The starting design is a nanobody (VHH) that sits against a TonB C-terminal domain-containing protein from Stenotrophomonas; the target sequence may be a single domain of that protein.

Target: MIGETADVEPKPVEKLPHFPRSIWMRSGSSLTCVVVVLDETGRPQEAIVSYPSRMGLTEQEKQVILSVQWTPAQVGGQVRPSLVSMDFEVR

Starting design: EVQLQASGGGLVQAGGSLRLSCAASRSLSEFIALGWYRQAPGKQRELVASILIKVYLSYPDSVKGRFAISRDNAENTVYLQMNSLKPEDTAVYYCNTRDGGFQSFWGQGTQVTVSS

Modelled complex:
Amino acid sequence: MIGETADVEPKPVEKLPHFPRSIWMRSGSSLTCVVVVLDETGRPQEAIVSYPSRMGLTEQEKQVILSVQWTPAQVGGQVRPSLVSMDFEVR
Amino acid sequence: EVQLQASGGGLVQAGGSLRLSCAASRSLSEFIALGWYRQAPGKQRELVASILIKVYLSYPDSVKGRFAISRDNAENTVYLQMNSLKPEDTAVYYCNTRDGGFQSFWGQGTQVTVSS
């Protein structure tokens, strides 16, 4: 969902896996936010760090994040590609 | 605080092509999503193209294969190339962006009219 609020929000299908501690250790922050693109079936396609700015993901970190399956977003009863945020808070 | 200016609309015969432009007042790198919507009179606004996380392109079936979204980061501009236009593509077209905080910004519309 882009430009609109979803009628049905995506949700993780299973409990989230343990994420590598390296994600937040490299940020130097107690909070790291990752945005993930989901396709029309809720399958993750790509991920980036949205906070802190200019931080990247290693390939191993990205593979862990992209292993998470989601239910799809819906707008007006139609499944849509969407963005979700995964927040990693420590300390 | 984000300004978006859409242009390039007009009247075109069925089967023709148009390219819409949307100039952003900020670097496109600040957005996690770029998109084009359209709204015909009496109908709901619908998404016709998007770029998610700079790389994932998405189109509804009604325009897939005919429309292409792209961007020029140096010009801070998003484009919509529309080919094989049909009368049912007649609508006001809007560009939209979303930042990393999930806040959306809308441009002014540009009218596209496709005559049979």

Nothing here is measured: the structures are computed, and each verdict on binding comes from a prediction of interface quality. Residues are numbered sequentially along each chain, without an antibody numbering scheme, and belong to the binder unless marked as the target's.

Ile32 of CDR1, Leu52 and Ile53 of CDR2, and Phe102 of CDR3 cover a hydrophobic strand surface formed by target Val35, Val37, Ile48 and Leu83. Beside them, Tyr56 of CDR2 reaches toward target Asp39, Gln45 and Pro81. The target's N-terminal residues, chiefly Ile2 and Gly3, lie against Ala33 and the framework residues Tyr37, Leu47 and Trp106. This is the initial working design, and each mutant is built from and compared with the working design of the moment.

The first mutant is Ile32Arg + Arg98Lys + Phe102Ile + Ser104Gly. Ile32 and Phe102 share target Val35 and Leu83, Arg98 hydrogen-bonds to the backbone of target Met1, and Ser104 grazes target Gly3. The mutant is a far poorer predicted binder, and no reliable pose emerges. Placing a charge on the hydrophobic surface while removing an aromatic ring from it is a plausible cause, though the four substitutions cannot be separated.

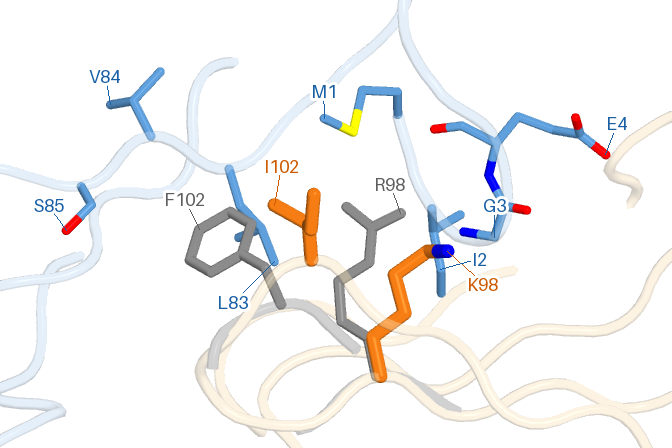
Phe102Ile and Arg98Lys are overlaid on the earlier pose near target Met1 to Glu4 and Leu83 to Ser85, with old side chains gray, new ones orange and target residues blue. These views use one predicted model apiece and draw its polar contacts as dashes; some don't hold up in repeat predictions, and the text doesn't count them.

Arg98Lys alone tests the CDR3 residue that bonds to the target Met1 backbone. It is predicted to be neutral and is not kept. Lysine loses the bond and only brushes target Gly3 and Leu83, so that bond seems dispensable, and this substitution by itself does not account for the previous result.

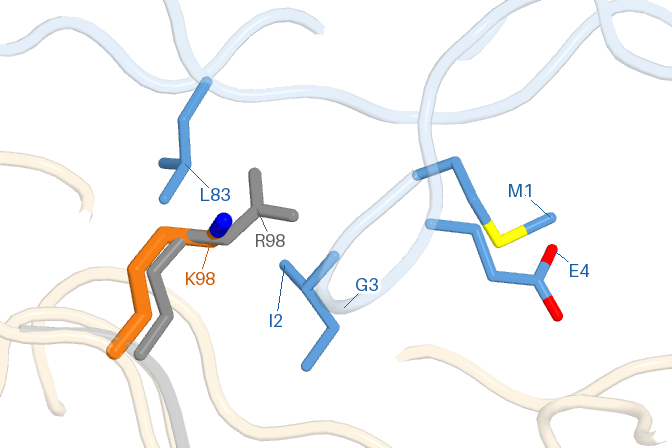
Arg98Lys is shown with target Met1 to Glu4 and Leu83.

In Leu34Ile + Lys54Glu + Gly100Met, the original residues do little at the interface: Leu34 skims target Ile2, Lys54 has no stable contact, and Gly100 in CDR3 skims target Ser50. The result is a better predicted binder, which becomes the working design. Met100 now lies against target Ile48 and Ser50, while the other two positions remain marginal. The added packing may explain the gain, but it is not tested in isolation.

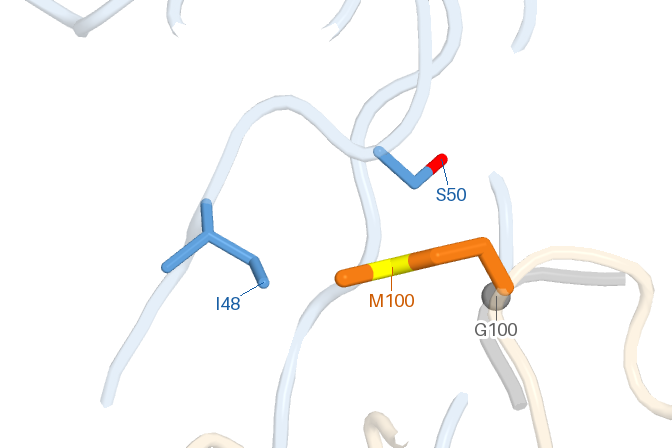
Gly100Met is shown with target Ile48 and Ser50.

Leu52Val + Ile53Tyr + Tyr56Arg + Asn96Val centres on CDR2. Leu52, Ile53 and Tyr56 all rest on target Val37, and Asn96 in CDR3 hydrogen-bonds to the target Gly3 backbone. Together the substitutions are predicted to be strongly deleterious, leaving no trustworthy pose. Changing the size or charge of three neighbours at once probably spoils their joint fit, and valine cannot make the asparagine's side-chain bond.

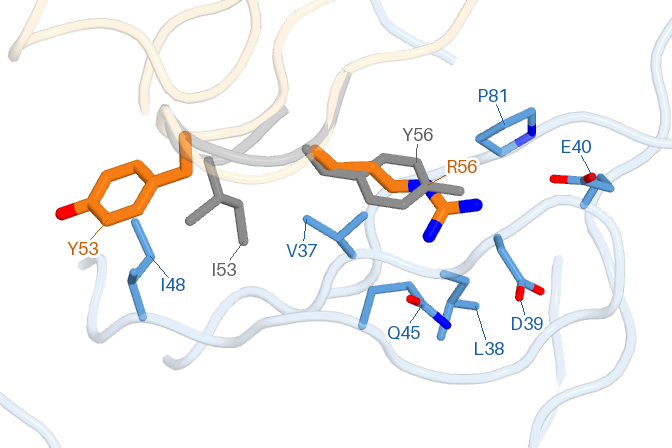
Ile53Tyr and Tyr56Arg are overlaid on the earlier pose near target Val37 to Glu40, Gln45, Ile48 and Pro81.

Ile32Val + Ile34Thr + Phe102Tyr alters the two residues that share target Val35 and Leu83, along with Ile34 at the edge of target Ile2. This mutant is a poorer predicted binder and is dropped. Val32 no longer reaches target Val35, and Tyr102 loses target Leu83. Tyr37 gains a bond to the target Ile2 backbone, but thinner coverage of the hydrophobic surface likely outweighs it.

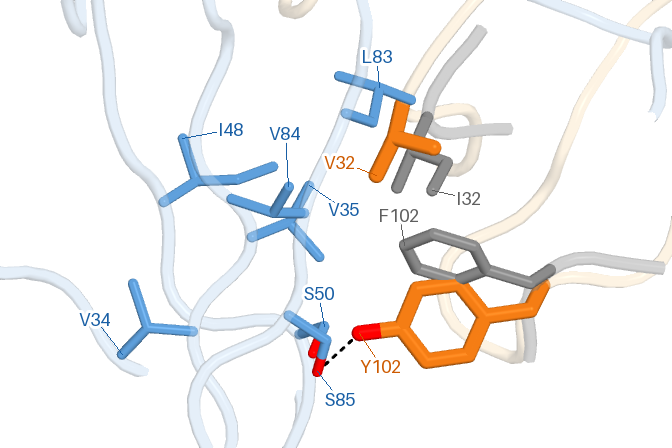
Phe102Tyr and Ile32Val are shown with target Val35, Ile48, Leu83, Ser85 and their neighbours.

Ser104Asn replaces a CDR3 serine in light contact with target Ile2 and Gly3. The prediction is neutral, so serine stays. The longer amide lies against target Gly3 and hydrogen-bonds to its backbone. A bond at an exposed edge may do little more than replace one to water.

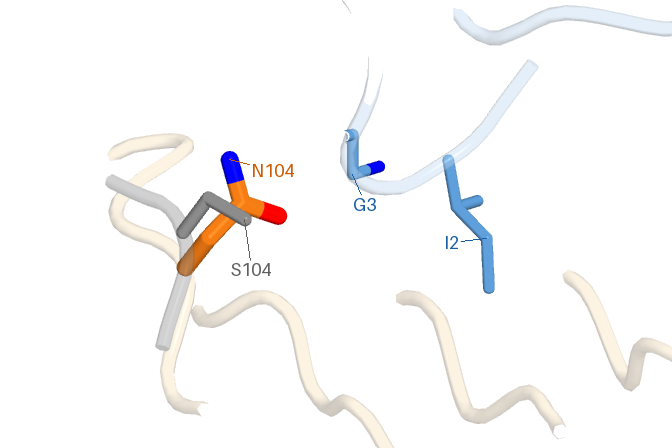
Ser104Asn is shown with target Ile2 and Gly3.

Ile34Trp + Ile53Tyr + Ser104Glu changes two residues on the fringe of the target's N-terminus, plus Ile53, which spans target Val35 to Val37, Glu46, Ile48 and Leu83. The combination is predicted to be deleterious and is set aside. Tyr53 retains only target Ile48, and Phe102 loses target Ser85, although Glu104 bonds to the target Gly3 backbone. A ring at 53 may be too bulky to settle against the strands, but the other substitutions could contribute.

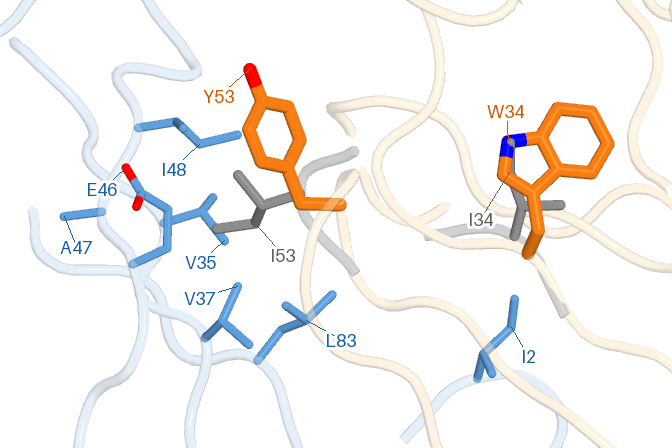
Ile53Tyr and Ile34Trp are shown with target Ile2, Val35, Val37, Glu46 to Ile48 and Leu83.

Next comes Ala33Phe + Gly35Met + Tyr56Phe. Ala33 sits against target Ile2, Gly35 just reaches it, and Tyr56 covers target Val37, Asp39, Gln45 and Pro81. This is a much poorer predicted binder, for which no convincing pose is found. Two larger side chains may crowd target Ile2, and position 56 loses a hydroxyl suited to its partly polar surroundings.

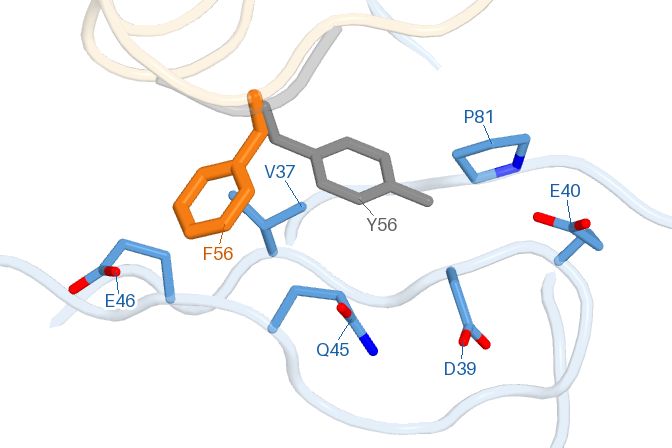
Tyr56Phe is overlaid on the earlier pose near target Val37, Asp39, Glu40, Gln45, Glu46 and Pro81.

Arg98Ala removes a side chain that, in the working design, rests on target Ile2 and bonds to the backbone of target Met1 and Ile2. Predicted binding is essentially unchanged, and arginine remains. Ala98 has no lasting contact and Leu47 loses target Ile2, but Tyr37 bonds to that residue's backbone and Ile32 gains target Ile48. The N-terminus seems able to exchange partners at little cost.

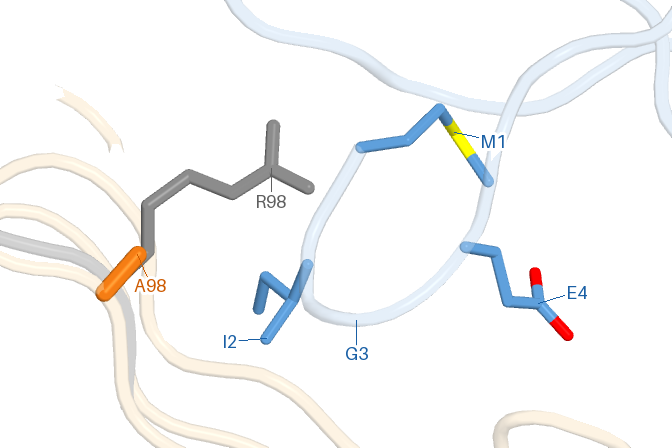
Arg98Ala is shown with target Met1 to Glu4.

Val55Ser changes a CDR2 residue that leans on target Glu46. It is predicted to be beneficial and joins the working design. Ser55 hydrogen-bonds to target Glu46 through both its side chain and its backbone, and the backbone of Glu54 now bonds there too. A small hydroxyl-bearing residue likely suits this acidic partner better than valine, whose side chain cannot donate a hydrogen bond.

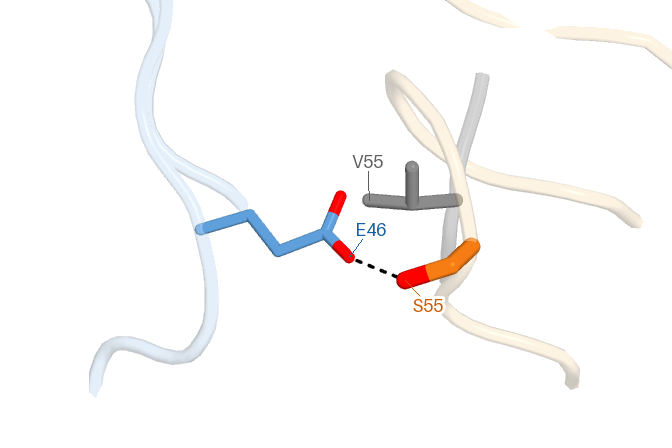
Val55Ser is shown with target Glu46.

Ile34Leu + Arg98Lys + Met100Leu is a conservative set. Ile34 currently makes no stable contact, Arg98 brushes target Ile2 to Glu4, and Met100 lies on target Ile48 and Ser50. The set is predicted to be neutral and is not adopted. Leu100 keeps target Ser50 but loses target Ile48, which suggests that methionine's full reach is not essential.

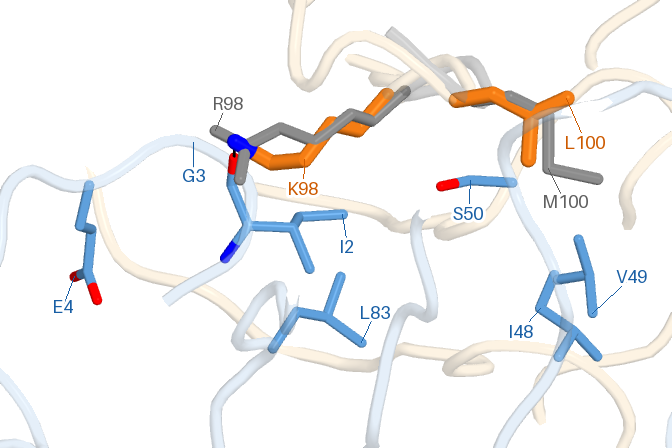
Arg98Lys and Met100Leu are shown with target Ile2 to Glu4, Ile48 to Ser50 and Leu83.

Ile53Gly removes the side chain lying across target Val35 to Val37, Glu46 to Ile48, and Leu83. The mutant is a better predicted binder and takes over as the working design. Gly53 only grazes the strands, but Ile32 gains target Ile48, Ser50 gains target Ile2, and Leu52 gains target Ser82. Isoleucine may have been holding its neighbours away, or glycine may allow a more favourable loop conformation. A residue with many contacts can still be an imperfect fit.

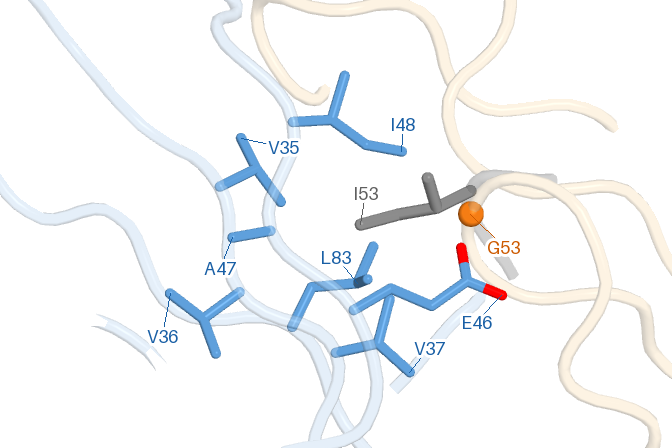
Ile53Gly is shown with target Val35 to Val37, Glu46 to Ile48 and Leu83.

Ile32Val + Leu52Met + Gly53Glu + Tyr56Thr acts on the centre of the site. Ile32 covers target Val35, Ile48 and Leu83, Leu52 and Tyr56 share target Val37 and Pro81, and Gly53 lies near target Glu46. Tyr56 also bonds to target Glu40 and, through its backbone, to target Glu46. The prediction is strongly deleterious, with no dependable pose. Likely causes include the loss of the tyrosine ring and an acid placed beside target Glu46.

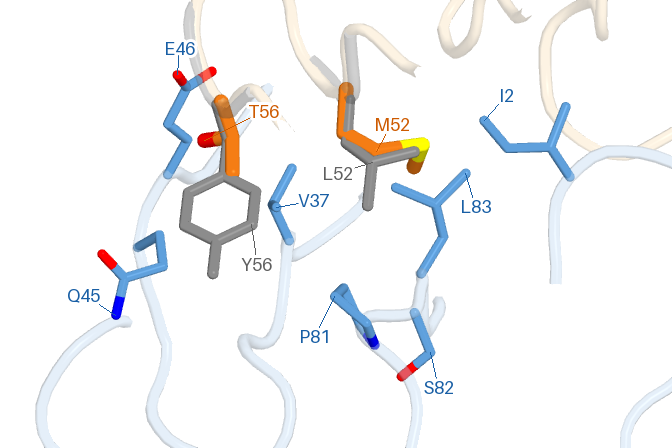
Leu52Met and Tyr56Thr are overlaid on the earlier pose near target Ile2, Val37, Gln45, Glu46 and Pro81 to Leu83.

In Ile34Val + Leu52Phe + Glu54Gln + Phe102Tyr, Ile34 starts at the edge of target Ile2, and Leu52 sits among target Ile2, Val37, Pro81 and Ser82. Glu54 makes a backbone bond to target Glu46 despite their like charges, and Phe102 covers target Val35 and Leu83. The mutant is a far poorer predicted binder. Phe52 trades target Ile2 and Ser82 for target Met1 and Leu83, while the other three keep their contacts. An oversized ring at 52 is one suspect and the Tyr102 hydroxyl another; relieving the charge repulsion does not compensate.

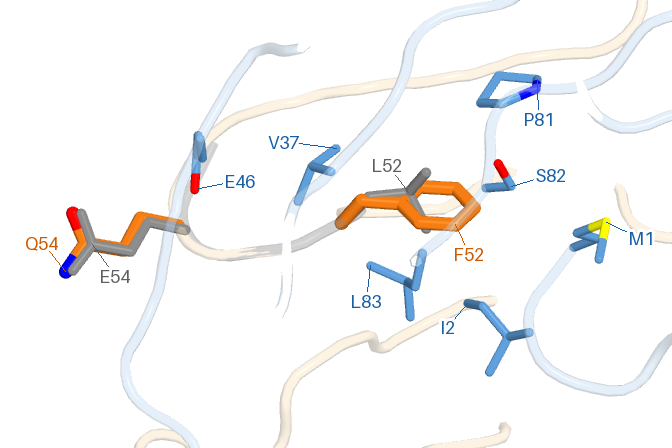
Leu52Phe and Glu54Gln are shown with target Met1, Ile2, Val37, Glu46 and Pro81 to Leu83.

Arg98Ile puts a hydrophobic residue where arginine touches target Ile2 and bonds to the backbone of target Met1 and Ile2. It is predicted to be neutral, and the working design stands. Isoleucine keeps the packing without the bonds. Since lysine and alanine are also tolerated, this position appears to have little preference.

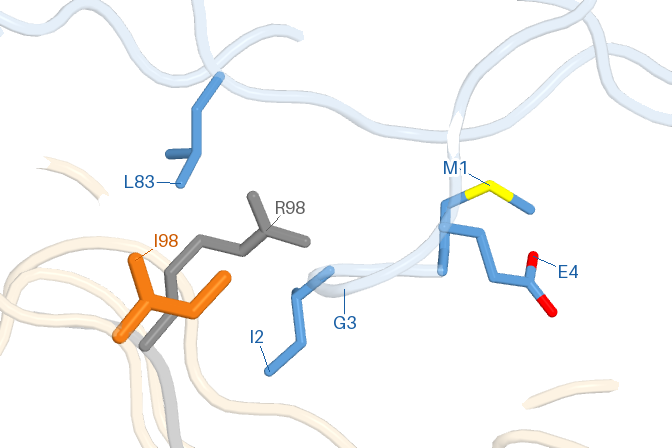
Arg98Ile is shown with target Met1 to Glu4 and Leu83.

Gly35Leu adds a side chain in CDR1 where glycine scarcely meets target Ile2. The mutant is neither a better nor a poorer predicted binder, and it is not kept. Leu35 does engage target Ile2, but Ala33 and Ser50 lose contact with it and Arg98 loses its bond there. The new contact seems merely to replace existing ones.

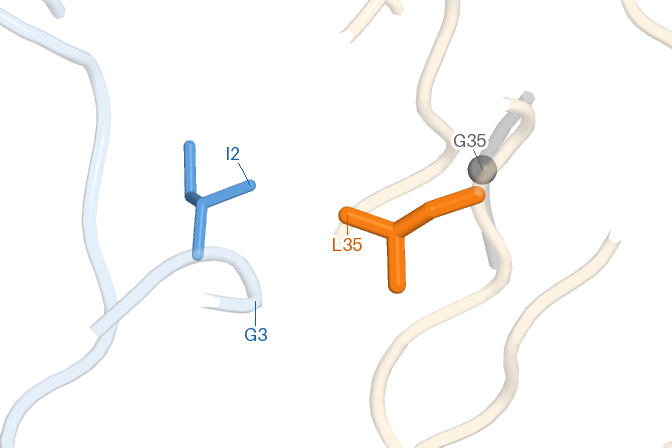
Gly35Leu is shown with target Ile2 and Gly3.

Gly53Val places a branched side chain where glycine lightly touches target Val37, Glu46 and Ile48. This is predicted to be deleterious, so glycine stays. Val53 presses against all three, and Leu52 and Phe102 each gain a contact, but Ile32 loses target Ile48 and Leu52 loses target Ser82. Both lost contacts had appeared with Ile53Gly, supporting the inference that a side chain here hinders its neighbours.

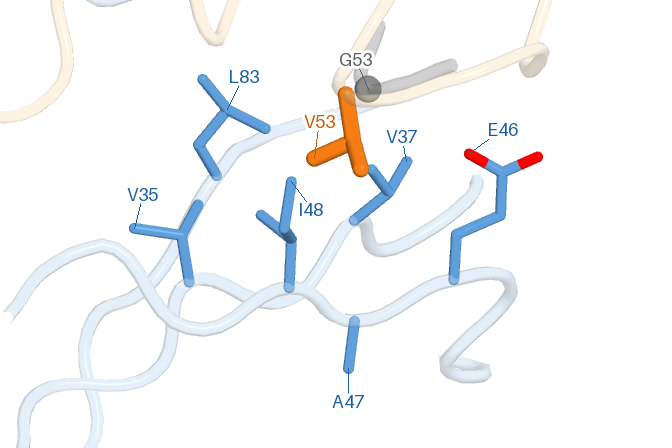
Gly53Val is shown with target Val35, Val37, Glu46 to Ile48 and Leu83.

Ile34Phe + Leu57Glu + Arg98Ala + Ser104Asn works around the periphery. Ile34 and Ser104 skim target Ile2 and Gly3 respectively, Leu57 has no stable contact, and Arg98 bonds to the target's N-terminal backbone. A better predicted binder results, and all four are carried forward. Asn104 and Asn96 both bond to the target Gly3 backbone in place of Tyr37, and Phe102 extends to target Val84 and Ser85, though Ile32 loses target Leu83. Arg98Ala and Ser104Asn were each neutral in an earlier background, and Phe34 and Glu57 add no contacts, so the source of the gain is unclear.

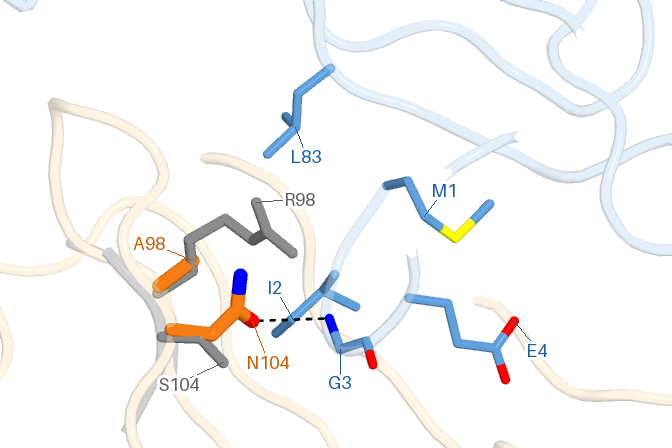
Arg98Ala and Ser104Asn are shown with target Met1 to Glu4 and Leu83.

Gly35Ala adds a methyl group at the margin of target Ile2. Its predicted effect is neutral, and glycine is retained. Ala35 and Ala98 both come to rest on target Ile2. As with leucine, direct packing from position 35 seems to offer no net benefit.

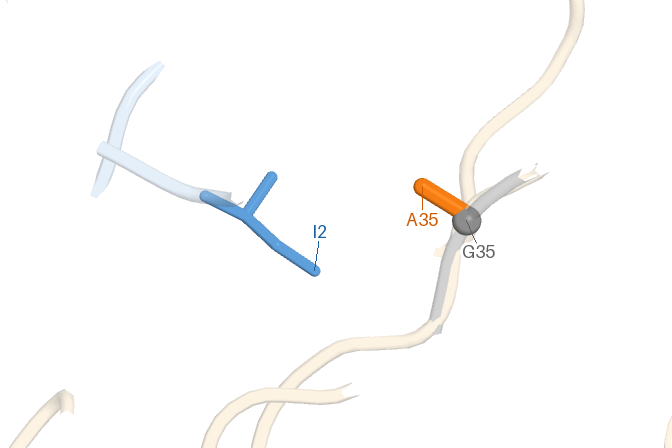
Gly35Ala is shown with target Ile2.

The best design overall carries Leu34Phe + Ile53Gly + Lys54Glu + Val55Ser + Leu57Glu + Arg98Ala + Gly100Met + Ser104Asn. It is a far better predicted binder than the starting design, and its interface is modelled with confidence.

Final design: EVQLQASGGGLVQAGGSLRLSCAASRSLSEFIAFGWYRQAPGKQRELVASILGESYESYPDSVKGRFAISRDNAENTVYLQMNSLKPEDTAVYYCNTADMGFQNFWGQGTQVTVSS

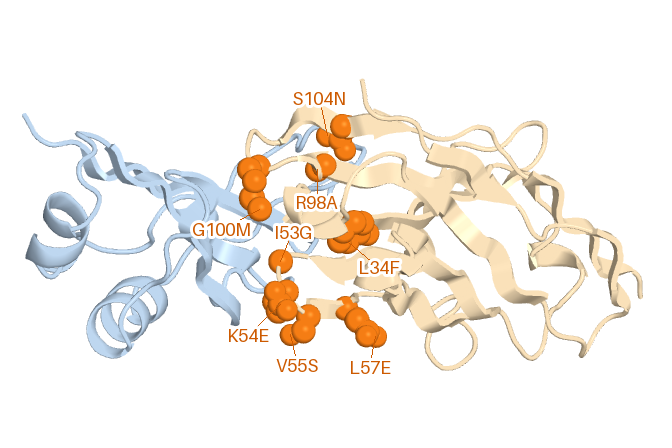
The whole final complex is shown with the target pale blue, the binder pale orange and the side chains that differ from the start as orange spheres.

For this target, the predictions favor hydrophobic cover of the strand surface together with hydrogen bonds along its edges. Ile32 covers target Val35 and Ile48, Leu52 fits among target Ile2, Val37 and Pro81, and Phe102 covers target Val35 and Leu83 to Ser85. Tyr56 both packs on target Val37 and Pro81 and bonds to target Glu40 and Glu46. Every mutant that alters one of these four is a poorer predicted binder, though each includes other substitutions. The clearest individual preferences are glycine at 53 and a small hydrogen-bond donor, serine, at 55 facing target Glu46.

Toward the target's N-terminus, the modelled interface uses Ala33 against target Ile2, with Tyr37, Asn96 and Asn104 bonding to the target backbone. Position 98 accepts varied side chains, 35 tolerates alanine or leucine without gain, and methionine or leucine at 100 reaches target Ser50. The predictions argue against branched or bulky residues at 53 and, less certainly, against a charged or shorter residue at 32, rings at 33 or 52, a hydroxyl on the ring at 102, and replacing Tyr56.